Scientist: A binder lying across exposed beta strands has to cover hydrophobic side chains while accommodating the acidic and basic ones among them. That is the problem posed by our target, a DUF4783 domain-containing protein from Sphingobacteriales bacterium UPWRP_1.

The target sequence is: MKKLFWSAIVMVTFLLTMPMQAQSNINESVRTALKSGNAASLAQYLAANIDIVTPDDDDRFSKTEAVLKLSHFFAQYRPTSFVIKHETNAPNGARYLIGNLGTSGGIFRTSMLIRNNAIVEIAFEQ

The starting 66-residue minibinder is: QPPLSEDDKEALFRNAKRNPKHMLADIDAQMKANPGDKKLVAALKAERKDVEQTHRDIMQAIADDQ

Here is the predicted structure of the unmutated complex.
């Protein structure tokens, strides 16, 4: 009885301390990071594994690899502006953001799928 | 917000061929690698359904955008 009660207290304590990503900040953070070409600032909003599409990539990466891939893309195509054009919401709370990334190499249509408070897909297309 | 242009819709529908294939393949690989972990397999099946439903809902919302 006491051992079981002690285990339950520890489990509840761990649940109360788990970090949660604030969903309301993603749009502003995405806007800032993309406009400035700062892939590292997106890391806290990336899922543990994320699909990245660029001219050179169409694959699934870990968060760490995704930051490197995005940094490489921004080095090739230095951002000068970013505008969110449209947001579509699914009934389950998933969000699909569409925007335009202005770069030194032209405008990229940018799309992001956000599920469970994290970016699970980001694509840049010309 | 302004509606999606026809060029945007066309590009997004072309990209729908990409769909969530990488996510679904990873889920399927994890289930195959862990067949005896019933709790994990049940969670992965639920995740798989959610991924597929999310894709359908987003594509429908894009199609219905005015």
């Amino acid at each position: 009885m006491k051992k079981l009660f002690w285990s339950a207290i520890v489990m509840v304590t761990f649940l109360l301390t788990m970090p949660m990503q604030a969903q309301s900040n993603i749009n502003e953070s995405v806007r800032t990071a993309l406009k400035s070409g700062n892939a590292a600032s997106l890391a806290q909003y990336l899922a543990a594994n994320i699909d990245i599409v660029t001219p050179d990539d169409d694959d699934r990466f870990s968060k760490t690899e995704a930051v490197l891939k995005l940094s490489h893309f921004f080095a090739q195509y230095r951002p000068t502006s970013f505008v969110i054009k449209h947001e579509t919401n699914a009934p389950n709370g998933a969000r699909y953001l569409i925007g335009n990334l202005g770069t030194s190499g032209g405008i990229f249509r940018t799309s992001m799928l956000i599920r469970n408070n994290a970016i699970v897909e980001i694509a840049f297309e010309q | 917000q302004p509606p999606l242009s026809e060029d945007d819709k066309e590009a997004l529908f072309r990209n729908a061929k990409r769909n969530p294939k990488h996510m679904l393949a990873d889920i399927d690989a994890q289930m195959k690698a862990n067949p005896g972990d019933k709790k994990l397999v049940a969670a992965l099946k639920a995740e798989r359904k959610d991924v597929e439903q999310t894709h359908r809902d987003i594509m429908q919302a894009i199609a219905d955008d005015q």

Colleague: All structures and binding changes here are predictions, not measurements. Mutations are in the binder, and each variant is compared with its parent, the best design so far.

Scientist: Take Q1E+E47Q. Gln1 touches target His86 and hydrogen-bonds to the Glu87 backbone, while binder Glu47 pairs with target Arg115. Is the variant a stronger or weaker binder?

Colleague: Much weaker, as predicted, with no reliable pose. A negative charge near target Glu87 or the lost salt bridge could be responsible.

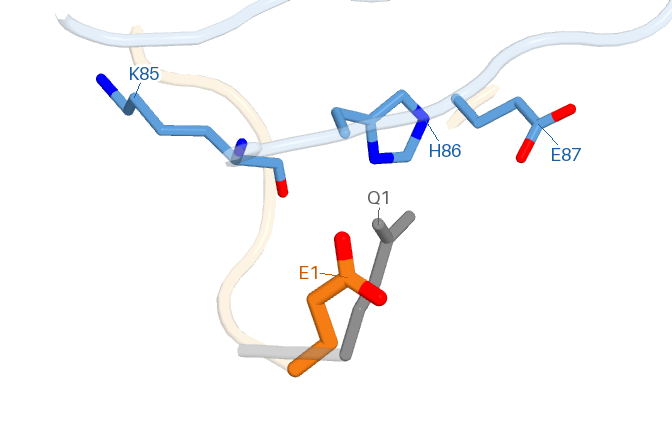
Q1E beside target Lys85, His86 and Glu87, with the old side chain gray, the new one orange and target residues blue. Here and below, any dashes link polar atoms that lie close in one sampled model; the description keeps to bonds found in a majority of the models.

Scientist: Binder Pro35 sits in a loop without steady target contact. Tell me if P35A compromises binding.

Colleague: No, predicted binding is intact. Alanine makes no steady contact either, and the parent stays.

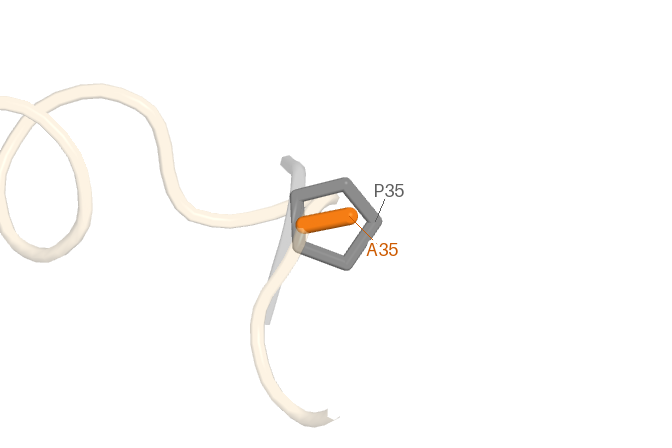
P35A, with no target residue close enough to draw.

Scientist: Leu12, in the binder's first helix, rests against target Tyr96 and Ile98. What is expected of L12A?

Colleague: Likely comparable binding, so it isn't kept. Alanine retains only Tyr96, suggesting the extra reach is dispensable.

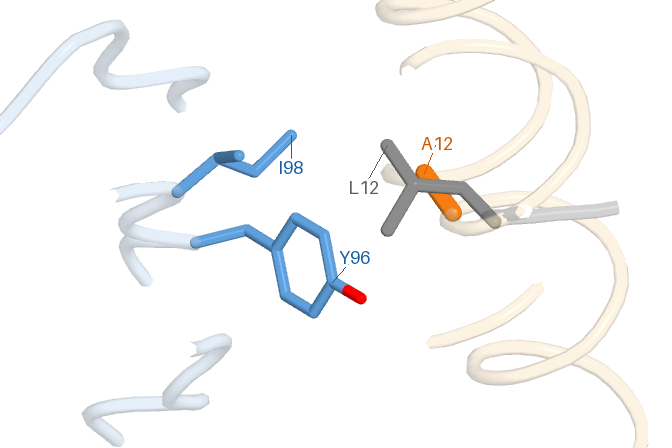
L12A beside target Tyr96 and Ile98.

Scientist: Asp65, in the binder's tail, touches and hydrogen-bonds to target His86. With D65L, is binding predicted to drop?

Colleague: Yes, steeply. Leucine still touches His86 but cannot form that bond, and binder Gln1 loses its contacts. Both losses may contribute.

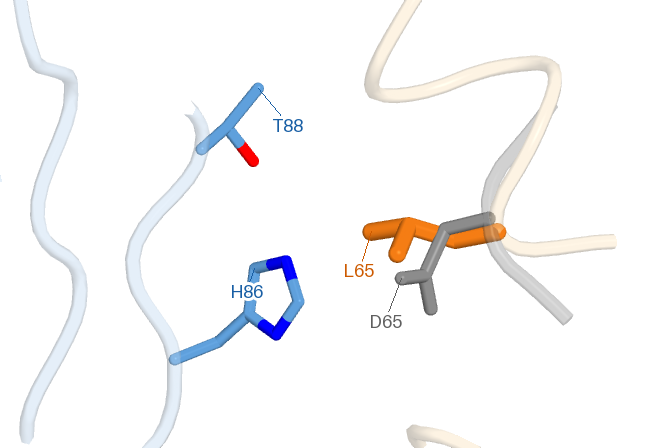
D65L beside target His86 and Thr88.

Scientist: In the second helix, binder Thr54 hydrogen-bonds to target Asn92 and touches Arg115, while binder Ile62 meets target Tyr96. Does T54S+I62L tighten or loosen the modelled complex?

Colleague: It loosens it. The serine bonds to target Arg115 instead, and the leucine moves to target Thr88. Lost packing is a plausible cause, but neither mutation is isolated.

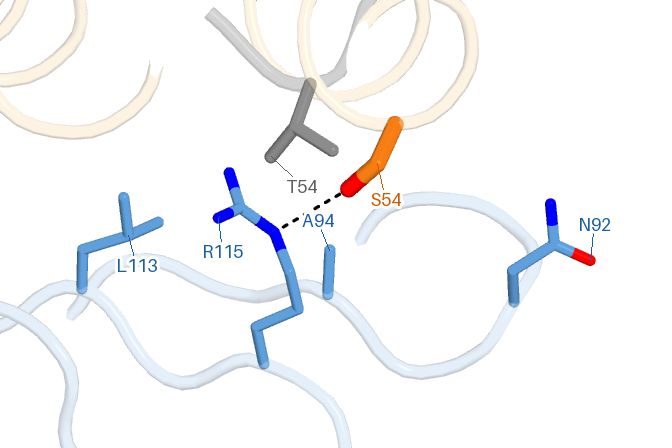
T54S among target Asn92, Ala94, Leu113 and Arg115.

Scientist: Leu4, in the binder's opening loop, lies against target His86 and Ile98. Which describes L4N better, stronger or weaker?

Colleague: Far weaker in the prediction, and no dependable pose emerges. Polar asparagine probably cannot replace that hydrophobic packing.

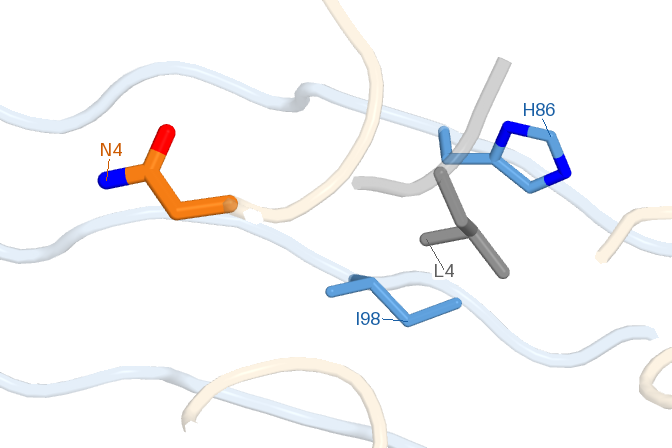
L4N laid onto the parent's pose, beside target His86 and Ile98.

Scientist: Binder Asp50, in the second helix, hydrogen-bonds to target Asn92 and forms a salt bridge with Arg115. Does D50Q compromise binding?

Colleague: Yes, predicted binding suffers badly. Glutamine only grazes Asn92 and has no charge to offer Arg115, suggesting the carboxylate matters.

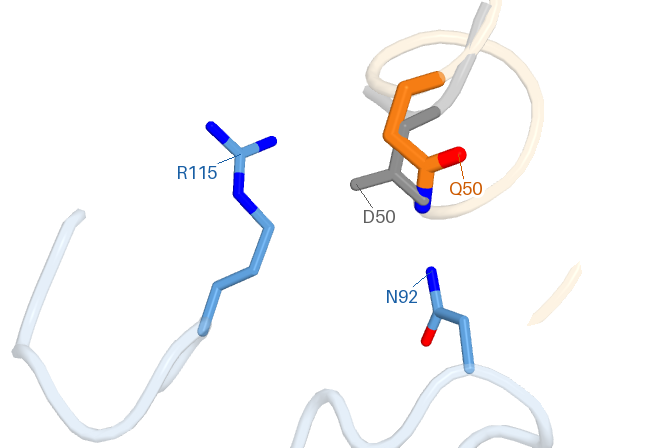
D50Q beside target Asn92 and Arg115.

Scientist: Binder Asp7 skims target Arg109, and binder Ile58 contacts target Ala90 and Tyr96. Give me the expected outcome of D7R+I58F.

Colleague: Binding is likely much impaired. The new arginine puts positive charge beside Arg109. The phenylalanine touches a broader patch, yet binder Met23, Asp26 and Thr54 lose packing. Repulsion, crowding or both may be at work.

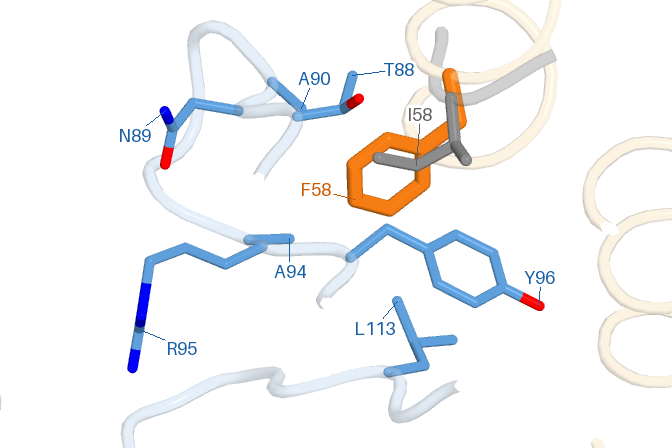
I58F among target residues including Thr88, Ala90, Tyr96 and Leu113.

Scientist: Binder Asp57, in the second helix, leans on target Pro91. Assuming D57E, is binding predicted to fall?

Colleague: Yes, it is. Glutamate keeps Pro91 and adds a hydrogen bond to the target's Asn92 backbone, so the contacts don't explain the decline.

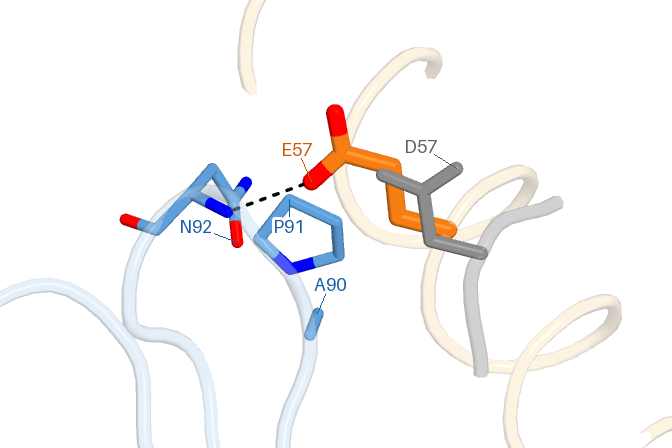
D57E beside target Ala90, Pro91 and Asn92.

Scientist: Binder Asp7 and Val51 just brush target Arg109 and Arg115, respectively. Does D7H+V51Q tighten or loosen the computed complex?

Colleague: It loosens it greatly. Without a trustworthy pose, I can't trace the loss to a contact or to either mutation.

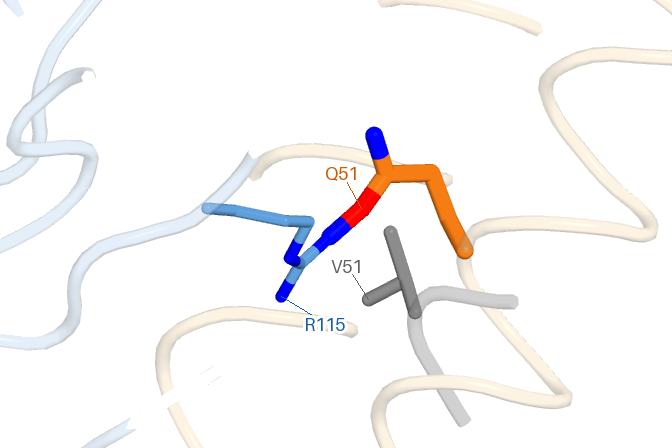
V51Q beside target Arg115.

Scientist: Arg14, in the binder's first helix, has no steady partner. Is R14E stronger or weaker than the parent?

Colleague: Neither; it is predicted to bind equivalently and isn't kept. Glutamate also finds no partner, which may explain why charge reversal is tolerated.

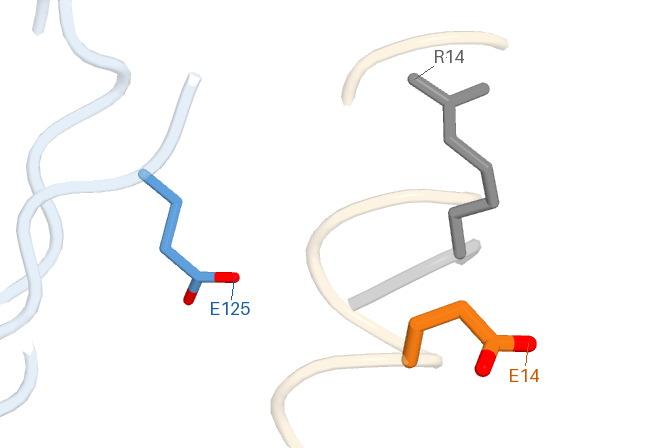
R14E near target Glu125.

Scientist: Binder Ala61 grazes target Thr88, and binder Asp65 bonds to target His86. Tell me whether A61V+D65S compromises binding.

Colleague: Yes, severely, in the model. Valine settles against Thr88, but serine loses hold of His86. This echoes D65L in implicating the hydrogen bond, though valine may share the blame.

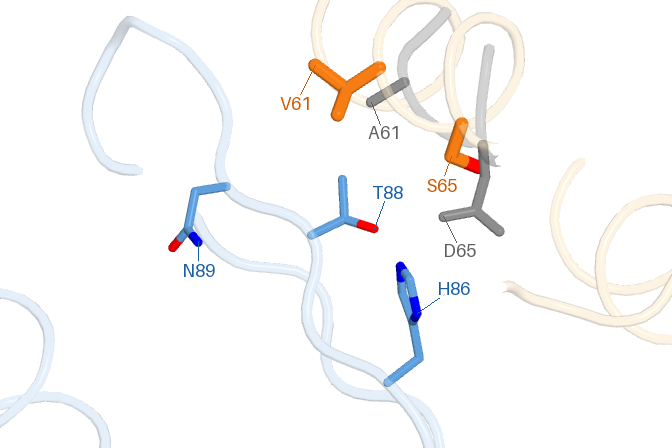
A61V+D65S near target His86, Thr88 and Asn89.

Scientist: Return to binder Gln1, against target His86 and the Glu87 backbone. What is expected of Q1K?

Colleague: Likely much poorer binding, with no settled pose. Variants with either charge here fare badly, suggesting neutral glutamine suits the spot, although only lysine is tested alone.

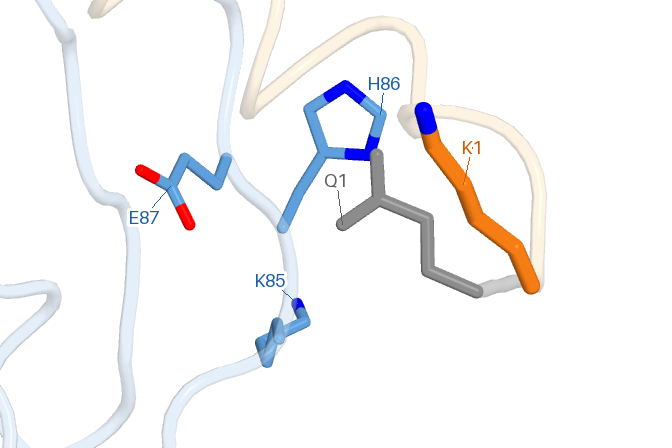
Q1K beside target Lys85, His86 and Glu87.

Scientist: In the first helix, binder Asp8 forms salt bridges with target Lys85 and Arg109, while binder Gln30 has no steady contact. Suppose D8E+Q30E. Does predicted binding drop?

Colleague: No, it rises, and this becomes the parent. Glu8 keeps Lys85 and reaches target Ile98, while Glu30 stays unengaged. Binder Asn15 and Ala16 gain contacts with target Tyr96, though binder His22 loses some of its own. Glu8's extra length may help, but this pair cannot establish that.

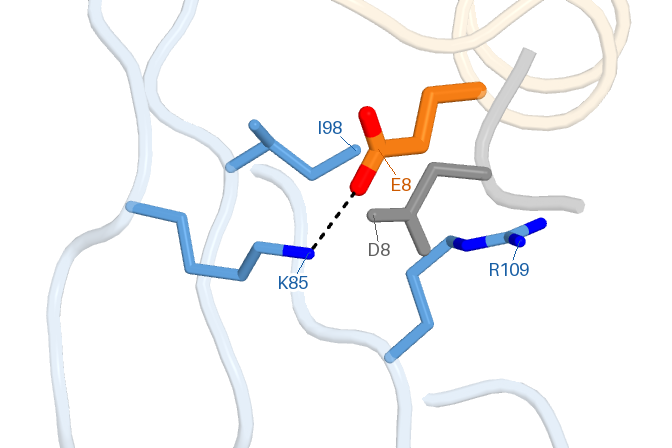
D8E among target Lys85, Ile98 and Arg109.

Scientist: With binder Glu8 now on target Lys85 and Ile98, does E8D tighten or loosen the modelled complex?

Colleague: It loosens it. Aspartate regains target Arg109 but gives up Ile98, and the new contacts with target Tyr96 vanish. Since binder Glu30 remains, this isolates a benefit from Glu8, perhaps because its reach lets the helix sit better. Glu8 stays.

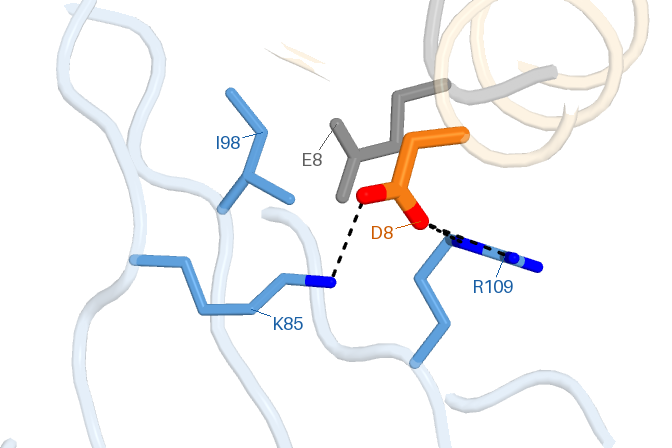
E8D among target Lys85, Ile98 and Arg109.

Scientist: Binder Arg18, in the first helix, now touches target Asp51 and Val53 and forms salt bridges with Asp58 and Glu121. Is R18Y a stronger binder or a weaker one?

Colleague: A far weaker one, by prediction. Tyrosine makes no lasting contact and the pose shifts. That acidic patch probably needs a positive partner.

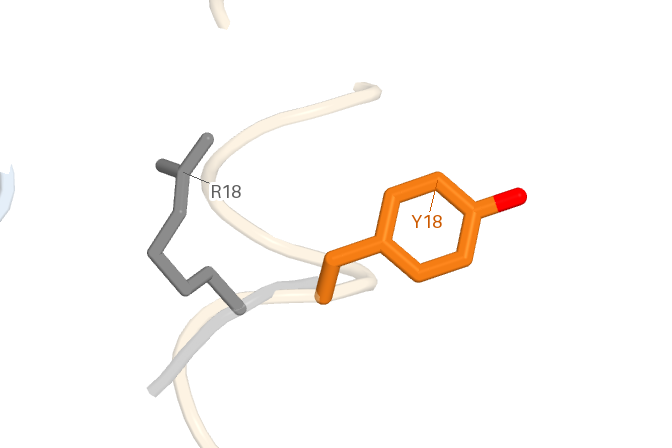
R18Y, with the old binder laid onto the new pose and no target residue close enough to draw.

Scientist: Binder Pro20, in the same helix, has no steady target contact. Does P20Y compromise binding?

Colleague: No, it greatly strengthens predicted binding, giving a new parent. Tyr20 has no steady contact either. Elsewhere, binder Pro2 gains a backbone hydrogen bond to target His86, and binder Leu4 and Glu8 gain packing, while binder Arg18 loses some. Proline lacks the amide hydrogen that helices use, so replacing it may relax the helix, but that is an inference.

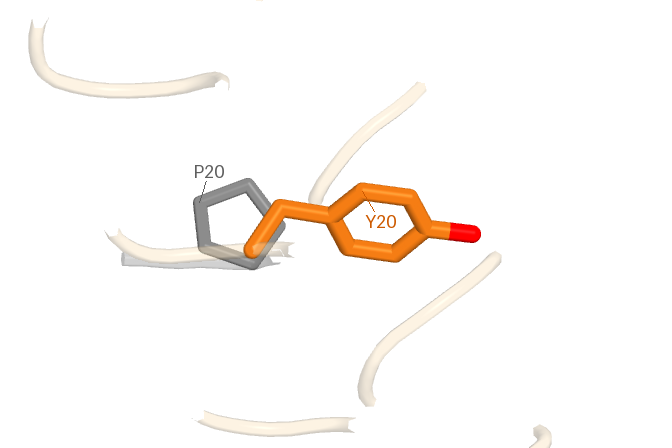
P20Y, with no target residue close enough to draw.

Scientist: Binder Met23 now rests on target Arg115, which binder Val51 only skims. Report the expected outcome of M23Q+V51Y.

Colleague: Likely comparable, so the parent stands. Glutamine hydrogen-bonds to target Arg60 and tyrosine takes over the Arg115 packing, while binder Thr54 loses its bond to target Asn92. Gains and losses may cancel.

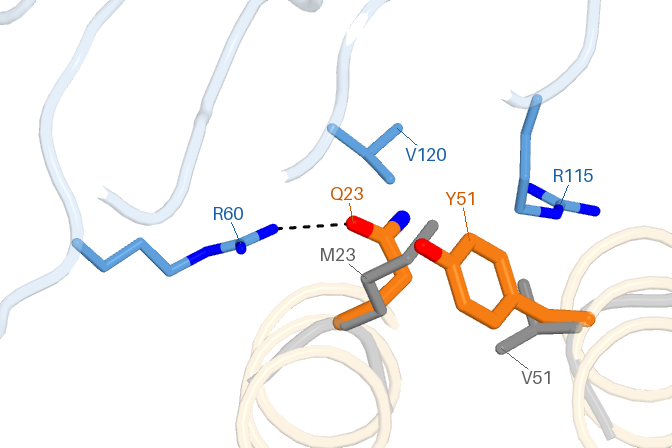
M23Q+V51Y near target Arg60, Arg115 and Val120.

Scientist: Binder Leu4 sits on target His86 and Ile98, and binder Ala11 lightly touches target Arg109 and Glu125. Given L4Y+A11I, is binding predicted to drop?

Colleague: Yes, sharply. Tyrosine keeps both partners and hydrogen-bonds to target Thr88, and isoleucine presses against Arg109. These contacts don't explain the loss, though either larger side chain might strain the fit.

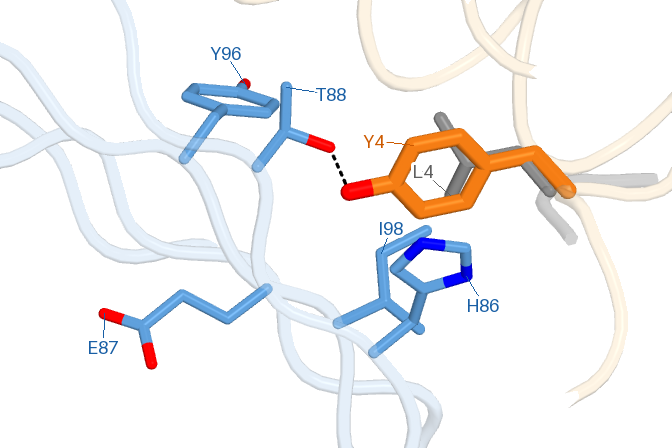
L4Y among target His86, Glu87, Thr88, Tyr96 and Ile98.

Scientist: Which design comes out best overall?

Colleague: The one carrying D8E+P20Y+Q30E, predicted to bind far better than the start, with a confidently modelled interface.

Its sequence is: QPPLSEDEKEALFRNAKRNYKHMLADIDAEMKANPGDKKLVAALKAERKDVEQTHRDIMQAIADDQ

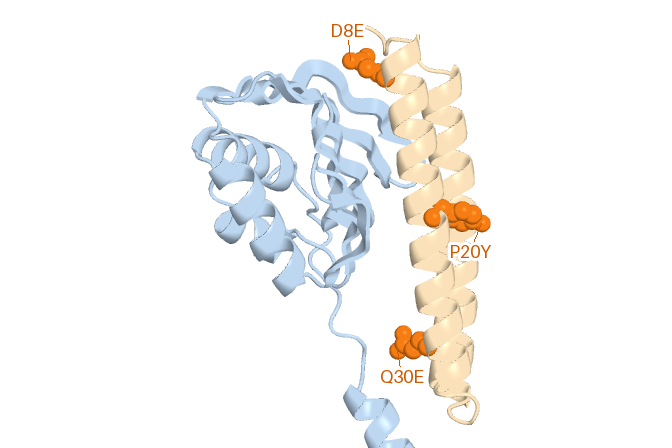
The final complex, with the target pale blue, the binder pale orange and side chains that differ from the start as orange spheres.

Scientist: So what does this target want from a binder?

Colleague: The predictions favor surrounding target His86 with both ends of the binder: neutral, polar Gln1, aliphatic Leu4 and hydrogen-bonding Asp65. They favor complementary charges, with binder Arg18 facing target Asp58 and binder Asp50 facing target Arg115. In the first helix, they prefer glutamate to aspartate at position 8 and tyrosine to proline at 20, the latter apparently acting indirectly. Binder Leu12, Ala16, Ile58 and Ile62 give target Tyr96 a hydrophobic cover, although alanine is tolerated at 12 in the starting design.

They argue against lysine at position 1, asparagine at 4, glutamate at 57, removing the charge at 18 or 50, and giving up the hydrogen bond at 65. They also caution against adding bulk just to gain contacts, since the paired mutations that put aromatic rings at 4 or 58 touch more of the target there yet are expected to bind much more weakly.